Scientist: The target is a phosphopantetheine-binding protein from Patulibacter, possibly a single domain of it: MTPAETSPVPRTIEELRRTVGGLVGEDPDAISDDDDLVLDWALDSVRAMTFVGGLRKAGVEVTLLELTEAPTLSAWWALISARADGAR

The starting nanobody, numbered sequentially along its chain, is: QVQLQESGGGLVQAGGSLRLSCTYSGQDFIILELGWFRQAPGKERETVATIDFEDGITQYADAVKGRFTISRDNAKDTVYLEMNSLKPEDTAVYYCASVGLSSGGRLVLNWGQGTQVTVSS

This is the structural model for those sequences.
């Protein structure tokens, strides 16, 4: 089974938290919901672009600009979940 | 680093049109996406429209679909927001923003200073 066994679209905030841990290279439980993922956690640009690409291919129309504009786990969850409901 | 400058805001009657411009400049940068955001008094800033600089794909907020158009003119280093059928609820400060890569490959977010759009009923 390939590493892509998990869905690229997180279905819960807990799934997103695990994904974000991978994007910043840290323990997911160490990341506060309102931490700045770009400035405080040095978000990996290549992994972030890949994550956005996966979301868009799955019909979740979120952009890199939107994620970097509000670069917190809580803001990402609000955006992704809202757009995922529309994408069915 | 990237510098962004908005222009084209103003006062317009409901049903009217405006075109906003965002001119980008600077050295040692790669822009990945550029877009327009807006913030009305007492509200959180929201996405209006974005354009991807590699493939040209655009995205629009539901509230502006069919009324607003984002486009890019590479010859003028400018991104436009054509706003038609304006409504009082479109009243806001409109900001141009970009995300790109620095020469070191880090994500960098840049903002313009904003331009006021006021739509009177």
């Amino acid at each position: 089974m390939t590493p892509a066994e998990t869905s690229p679209v997180p279905r819960t905030i807990e799934e997103l938290r695990r994904t974000v841990g991978g994007l910043v290279g840290e323990d997911p439980d160490a990341i506060s919901d309102d931490d700045d993922l770009v400035l405080d956690w040095a978000l990996d640009s290549v992994r972030a672009m890949t994550f956005v690409g996966g979301l868009r291919k799955a019909g979740v129309e979120v952009t890199l600009l939107e994620l970097t504009e509000a670069p917190t786990l809580s803001a990402w969850w609000a955006l992704i979940s809202a757009r995922a409901d529309g994408a069915r | 680093q990237v510098q962004l400058q908005e222009s084209g805001g103003g006062l317009v009657q409901a049903g009217g049109s405006l075109r906003l411009s965002c001119t980008y400049s600077g050295q040692d940068f790669i822009i990945l996406e550029l877009g327009w955001f807006r913030q009305a008094p007492g509200k959180e800033r929201e996405t209006v429209a974005t354009i991807d600089f590699e493939d040209g794909i655009t995205q629009y907020a539901d509230a502006v679909k069919g009324r607003f158009t984002i486009s890019r003119d590479n010859a003028k280093d400018t991104v436009y927001l054509e706003m038609n059928s304006l409504k009082p609820e479109d009243t806001a400060v409109y900001y141009c923003a970009s995300v790109g890569l620095s020469s070191g490959g880090r994500l960098v977010l840049n903002w313009g200073q904003g331009t006021q759009v006021t739509v009177s009923s």

Colleague: Every structure here is a prediction, and every effect on binding comes from computation rather than experiment.

Scientist: What does E33K+A97M do to the nanobody?

Colleague: It ranks far lower, and the model cannot place it reliably. The parent's E33, in CDR1, hydrogen-bonds to the backbone of target L64 and L65, while A97 in CDR3 only grazes L65. Lysine cannot accept hydrogen bonds as glutamate does, a plausible cause, though the larger methionine may contribute.

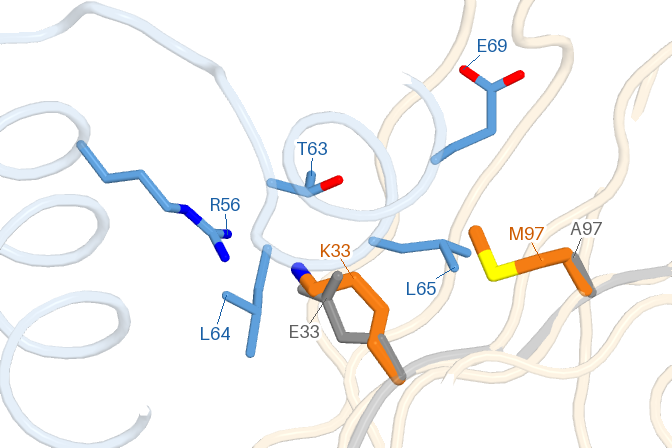
E33K+A97M overlaid on the parent's pose near target T63, L64 and L65, with old side chains gray, new ones orange and target residues blue. Throughout, dashed lines are the polar contacts of just the one model drawn; the description keeps to bonds found in a majority of the models.

Scientist: How about G35A+L107Y?

Colleague: Computed binding goes down. In CDR3, L107 rests against target L43, S45 and L64. Tyrosine trades L64 for V38 and T68 and hydrogen-bonds to the D44 and S45 backbone, but framework F37 and T47 lose packing on target E69 and E66. The ring may shift the nanobody, or CDR1's new alanine, close to target L65, may do so.

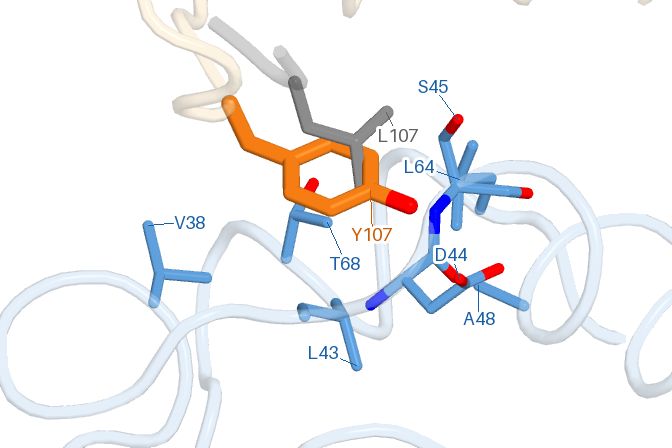
L107Y among target V38, L43, D44, S45 and T68.

Scientist: And S98G+V99I, both in CDR3?

Colleague: That ranks lower. Isoleucine touches the same target residues as valine, L64, L65 and T68, and position 98 stays marginal. The nanobody's L107 loses target L64, so perhaps the added bulk displaces it, or glycine loosens the loop.

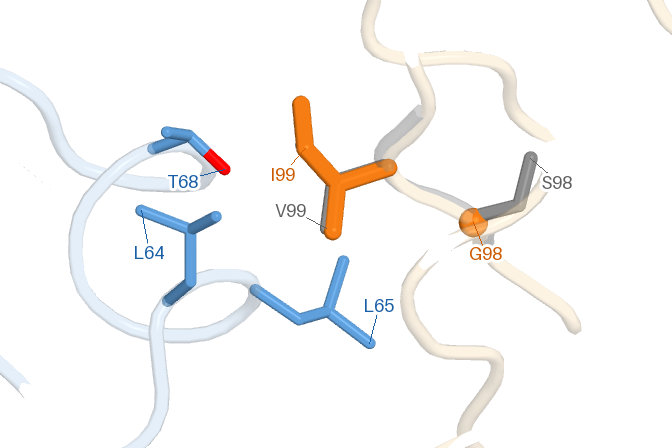
S98G+V99I beside target L64, L65 and T68.

Scientist: What happens with L32F+L107T?

Colleague: Computed binding drops sharply, with no dependable pose. L32 in CDR1 lies at the edge of target M49 and L64, where phenylalanine may not fit. Threonine at 107 also offers less nonpolar surface to target L43 and L64. Either could be responsible.

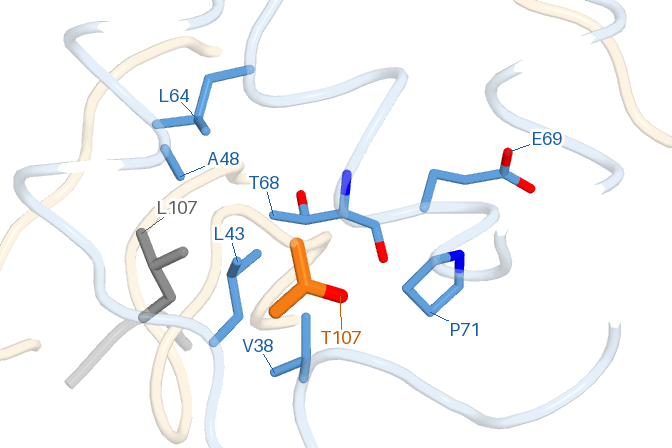
L107T overlaid on the parent's pose near target V38, L43 and L64.

Scientist: Where does L101T+L107R land?

Colleague: Far lower, again without a trustworthy complex. L101 in CDR3 only brushes target S45, whereas L107 sits on a largely hydrophobic patch. Burying arginine's charge there is probably costly, although the replacements are not separated.

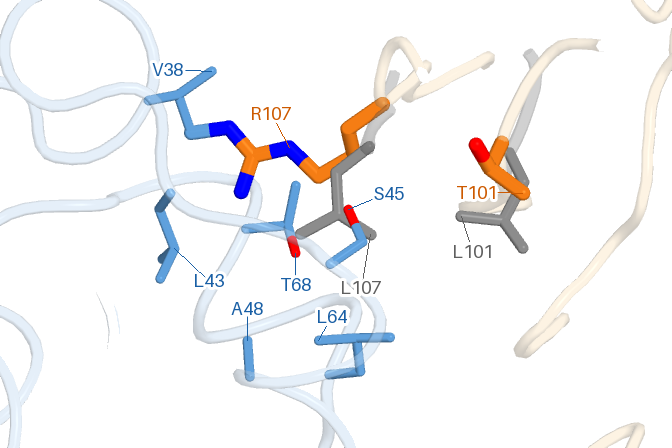
L101T+L107R near target L43, S45 and L64.

Scientist: What about G35K+D52G?

Colleague: It ranks much lower, and its docking is uncertain. G35 lies near target L65, and D52 in CDR2 makes only slight contact with target R56. A long, charged lysine may find no room where glycine was, and the new glycine could make CDR2 floppier.

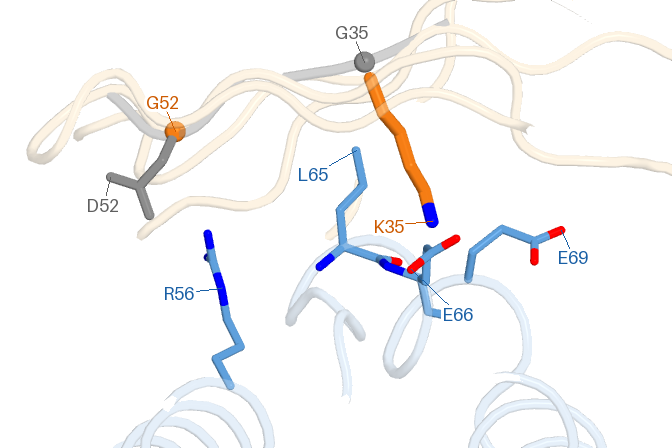
G35K+D52G overlaid on the parent's pose near target R56 and L65.

Scientist: And D52L+I57Y, both in CDR2?

Colleague: Computed binding goes up, and this becomes the parent. I57 hardly reached target R56, but tyrosine lies against it and hydrogen-bonds to target E61. An aromatic ring suits arginine's flat group, and a hydroxyl suits a carboxylate. L52 only skims target M49 and R56, so the contacts point toward tyrosine without isolating it.

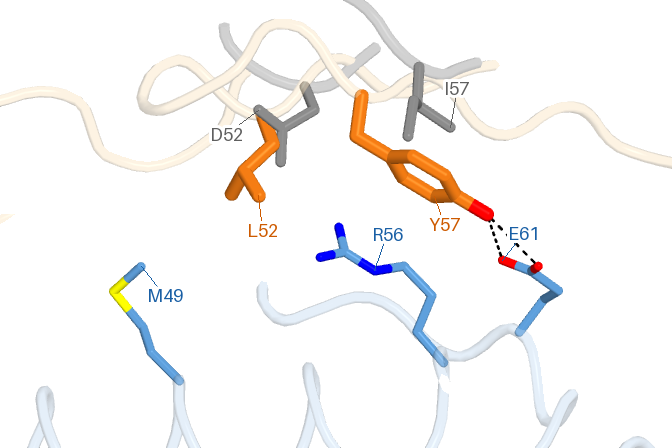
D52L+I57Y beside target M49, R56 and E61.

Scientist: How does L32I+E33M compare?

Colleague: It falls far below the new parent, with no reliable placement. Here L32 presses on target M49 and L64, and isoleucine's different branching could disturb that. Methionine is near glutamate in length but lacks the carboxylate that likely secures the target's L64 and L65 backbone.

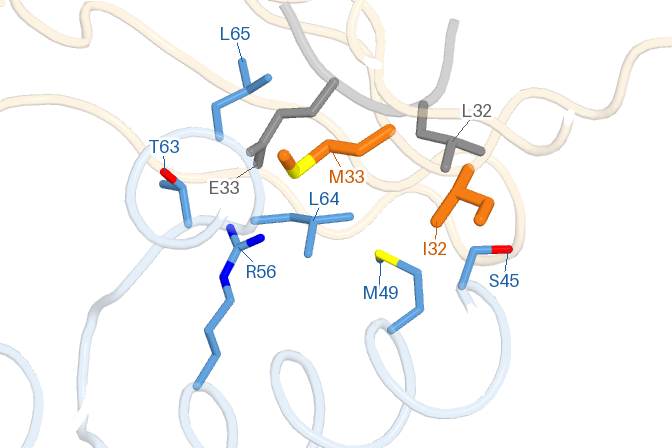
L32I+E33M near target M49, L64 and L65.

Scientist: What comes of L34M+L107I?

Colleague: It ranks higher, and both replacements carry forward. I107 keeps target L43 and S45 and adds V38, consistent with a hydrophobic side chain suiting that patch. M34 in CDR1 remains peripheral to target L65, while the nanobody's L52 now meets target M49. Some contacts elsewhere disappear, and neither replacement can take sole credit.

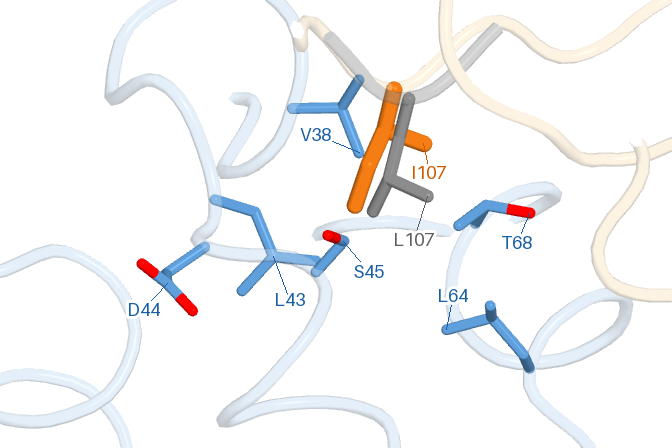
L107I beside target V38, L43 and S45.

Scientist: Then V99A+I107L?

Colleague: Computed binding goes down. Alanine still touches target L64 and L65 but no longer reaches T68. Leucine at 107 picks up target L64 and T68 while giving up L43. Since variants with larger and smaller residues at 99 both rank lower, valine may be the best fit, though each has a second replacement.

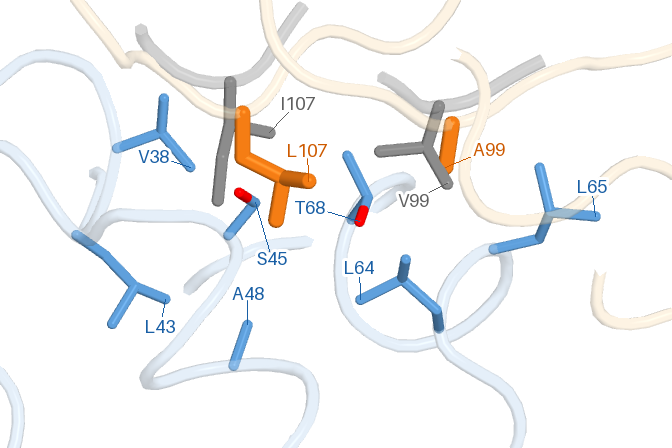
V99A+I107L among target V38, L43, L64, L65 and T68.

Scientist: What does T50V+A97K give?

Colleague: A lower rank. K97 hydrogen-bonds to target T68 and the L65 and T68 backbone, and forms a salt bridge with E69. V50 in CDR2 keeps threonine's contacts with target T63 and L65. However, the nanobody loses T47's hydrogen bond to target E66, and L32 and L52 each lose a hydrophobic partner. The new polar bonds may not repay that, or the cost of stripping water from lysine.

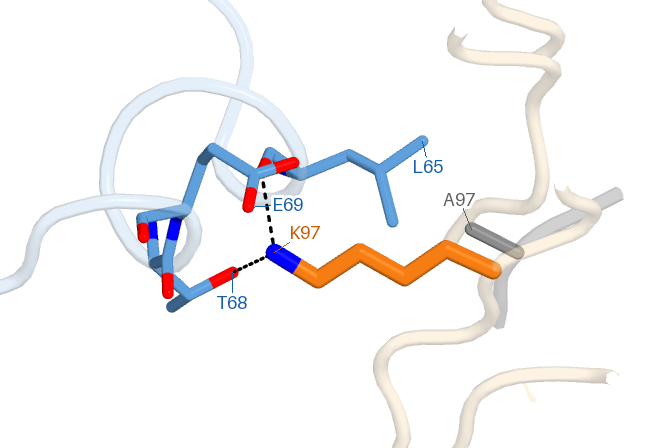
A97K beside target L65, T68 and E69.

Scientist: And M34I+G35Q in CDR1?

Colleague: Computed binding falls steeply, and no convincing pose emerges. Both parent residues have only glancing contact with target L65, so lost contacts explain little. Glutamine may crowd the space that glycine leaves for that leucine.

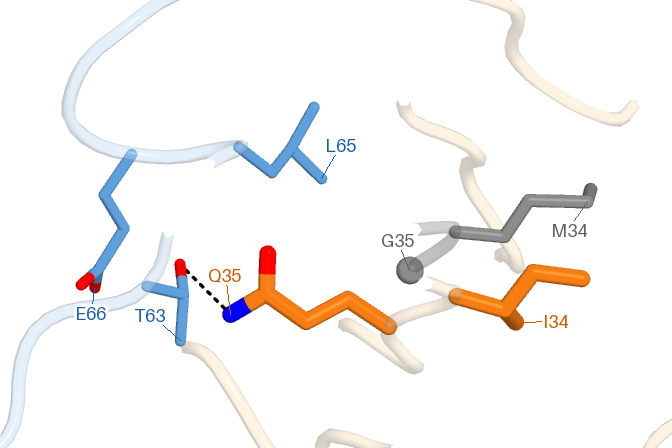
M34I+G35Q near target T63, L65 and E66.

Scientist: How does G35N+Y57F fare?

Colleague: It ranks far lower, with its position on the target unresolved. Phenylalanine keeps the ring that could lie on target R56 but lacks the hydroxyl for E61. Still, every variant that enlarges G35 ranks lower, so this does not single out the hydroxyl.

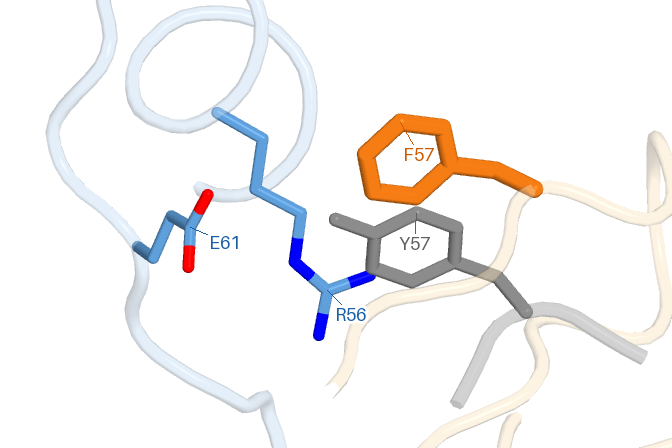
Y57F beside target R56 and E61.

Scientist: What about E33V+R106I?

Colleague: Computed binding goes down a long way. Valine still touches target L65, but the hydrogen bonds to the L64 and L65 backbone are gone, and the nanobody's L32 loses L64. Position 106 in CDR3 has no consistent target contact before or after. That points to the missing carboxylate, in line with the lysine and methionine variants.

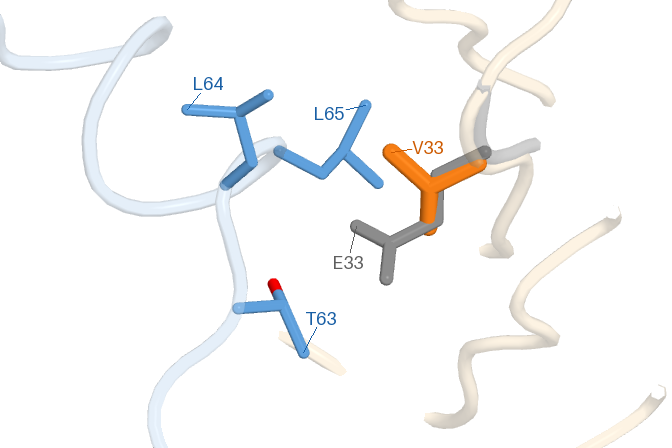
E33V beside target T63, L64 and L65.

Scientist: And Y57L+L101N?

Colleague: Much lower in rank, and the complex cannot be modelled with confidence. Leucine at 57 has neither the ring for target R56 nor the hydroxyl for E61. Asparagine also puts a polar group where L101 now leans on target S45. Both may contribute.

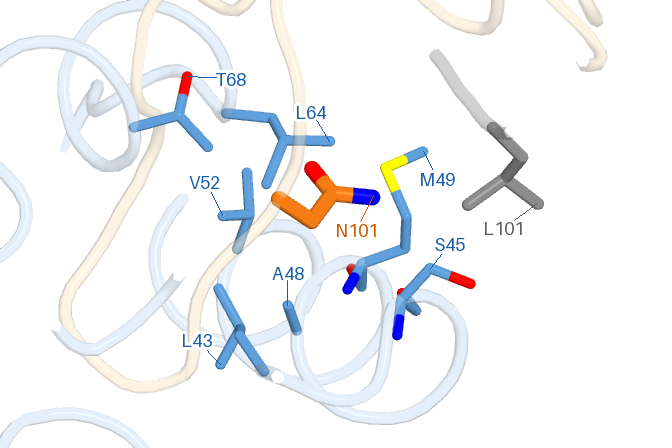
L101N overlaid on the parent's pose near target S45, A48 and M49.

Scientist: What does Y57N+L101I do?

Colleague: It ranks lower. I101 preserves the contact with target S45, but N57 scarcely reaches target R56 and makes no bond to E61. The nanobody's Q59 also switches its hydrogen bond from E61 to R56. Asparagine is probably too short to stand in for tyrosine.

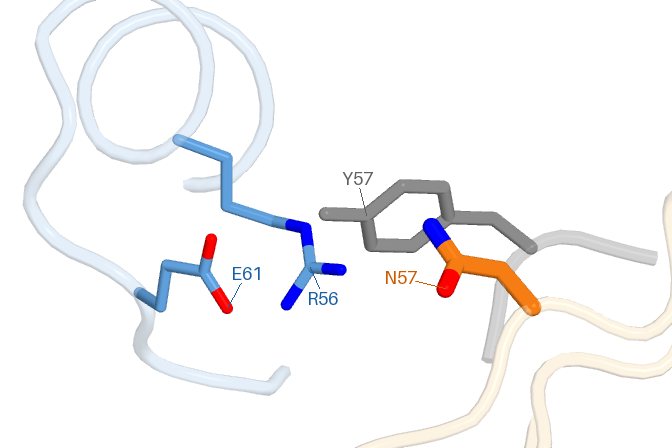
Y57N beside target R56 and E61.

Scientist: How about L101A+I107L?

Colleague: Computed binding goes up, making this the parent. Alanine largely withdraws from target S45, while L107 keeps V38 and S45 and exchanges L43 for D44 and L64. The nanobody's G105 gains a backbone-to-backbone hydrogen bond with target S45, and D55 forms a salt bridge with target R56. A smaller residue at 101 may let CDR3 settle. I107L also appears in a lower-ranking variant, so its effect alone is unclear.

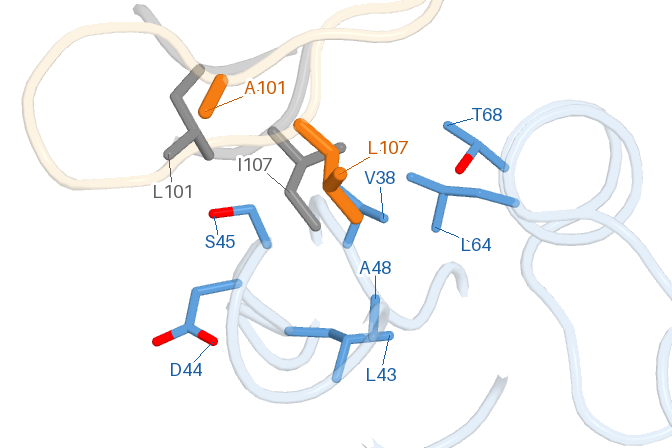
L101A+I107L among target V38, D44, S45 and L64.

Scientist: And T50N+Y57S?

Colleague: That ranks far lower. N50 still contacts target T63, but serine loses tyrosine's packing and its hydrogen bond to target E61, retaining only a faint touch on R56. The D55 salt bridge and L52's contact with target M49 also vanish. A hydroxyl apparently needs the ring's reach, though N50 may share the blame.

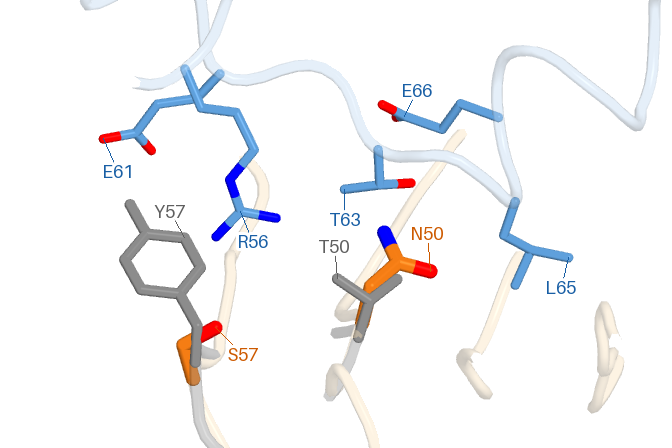
T50N+Y57S near target R56, E61 and T63.

Scientist: Which design is best overall?

Colleague: The current parent, which carries L34M+D52L+I57Y+L101A relative to the start, with leucine restored at 107. It ranks far higher than the starting nanobody, and its predicted interface is confident.

Its sequence is: QVQLQESGGGLVQAGGSLRLSCTYSGQDFIILEMGWFRQAPGKERETVATILFEDGYTQYADAVKGRFTISRDNAKDTVYLEMNSLKPEDTAVYYCASVGASSGGRLVLNWGQGTQVTVSS

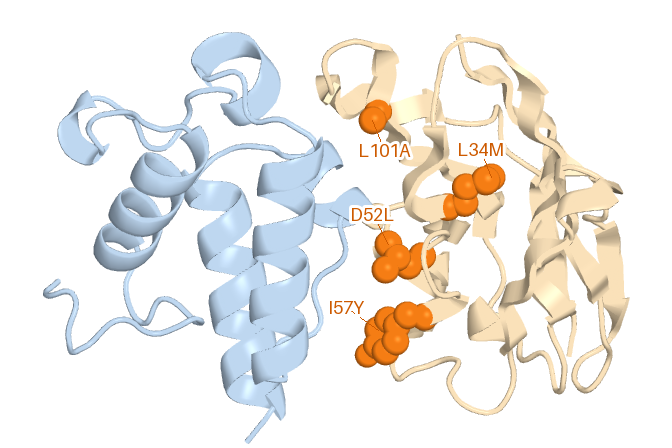
The whole final complex, with the target pale blue, the nanobody pale orange and side chains that differ from the start as orange spheres.

Scientist: So what does this target want from a binder?

Colleague: The predictions favor a close fit around the target helix carrying L64 and L65. The nanobody's E33 supplies a carboxylate for their backbone, while L32, F37 and V99 provide hydrophobic cover, with glycine at 35 apparently leaving room. Farther along that helix, the nanobody's T47 hydrogen-bonds to target E66, R45 pairs with E69, and L109 and W111 rest against E69.

On one flank, they favor tyrosine at 57 to span target R56 and E61, supported by acidic D55, polar Q59, T50 on target T63 and L52 on M49. On the other, they favor leucine or isoleucine at 107 near target V38 and S45, and alanine at 101 alongside G105's backbone bond to S45.

They disfavor replacing E33 or Y57, enlarging G35, resizing V99, and putting polar, charged or aromatic residues at 107. Extra hydrogen bonds do not guarantee a higher rank when existing contacts are lost. Because the replacements come in pairs, these preferences are inferences, best supported where several variants agree.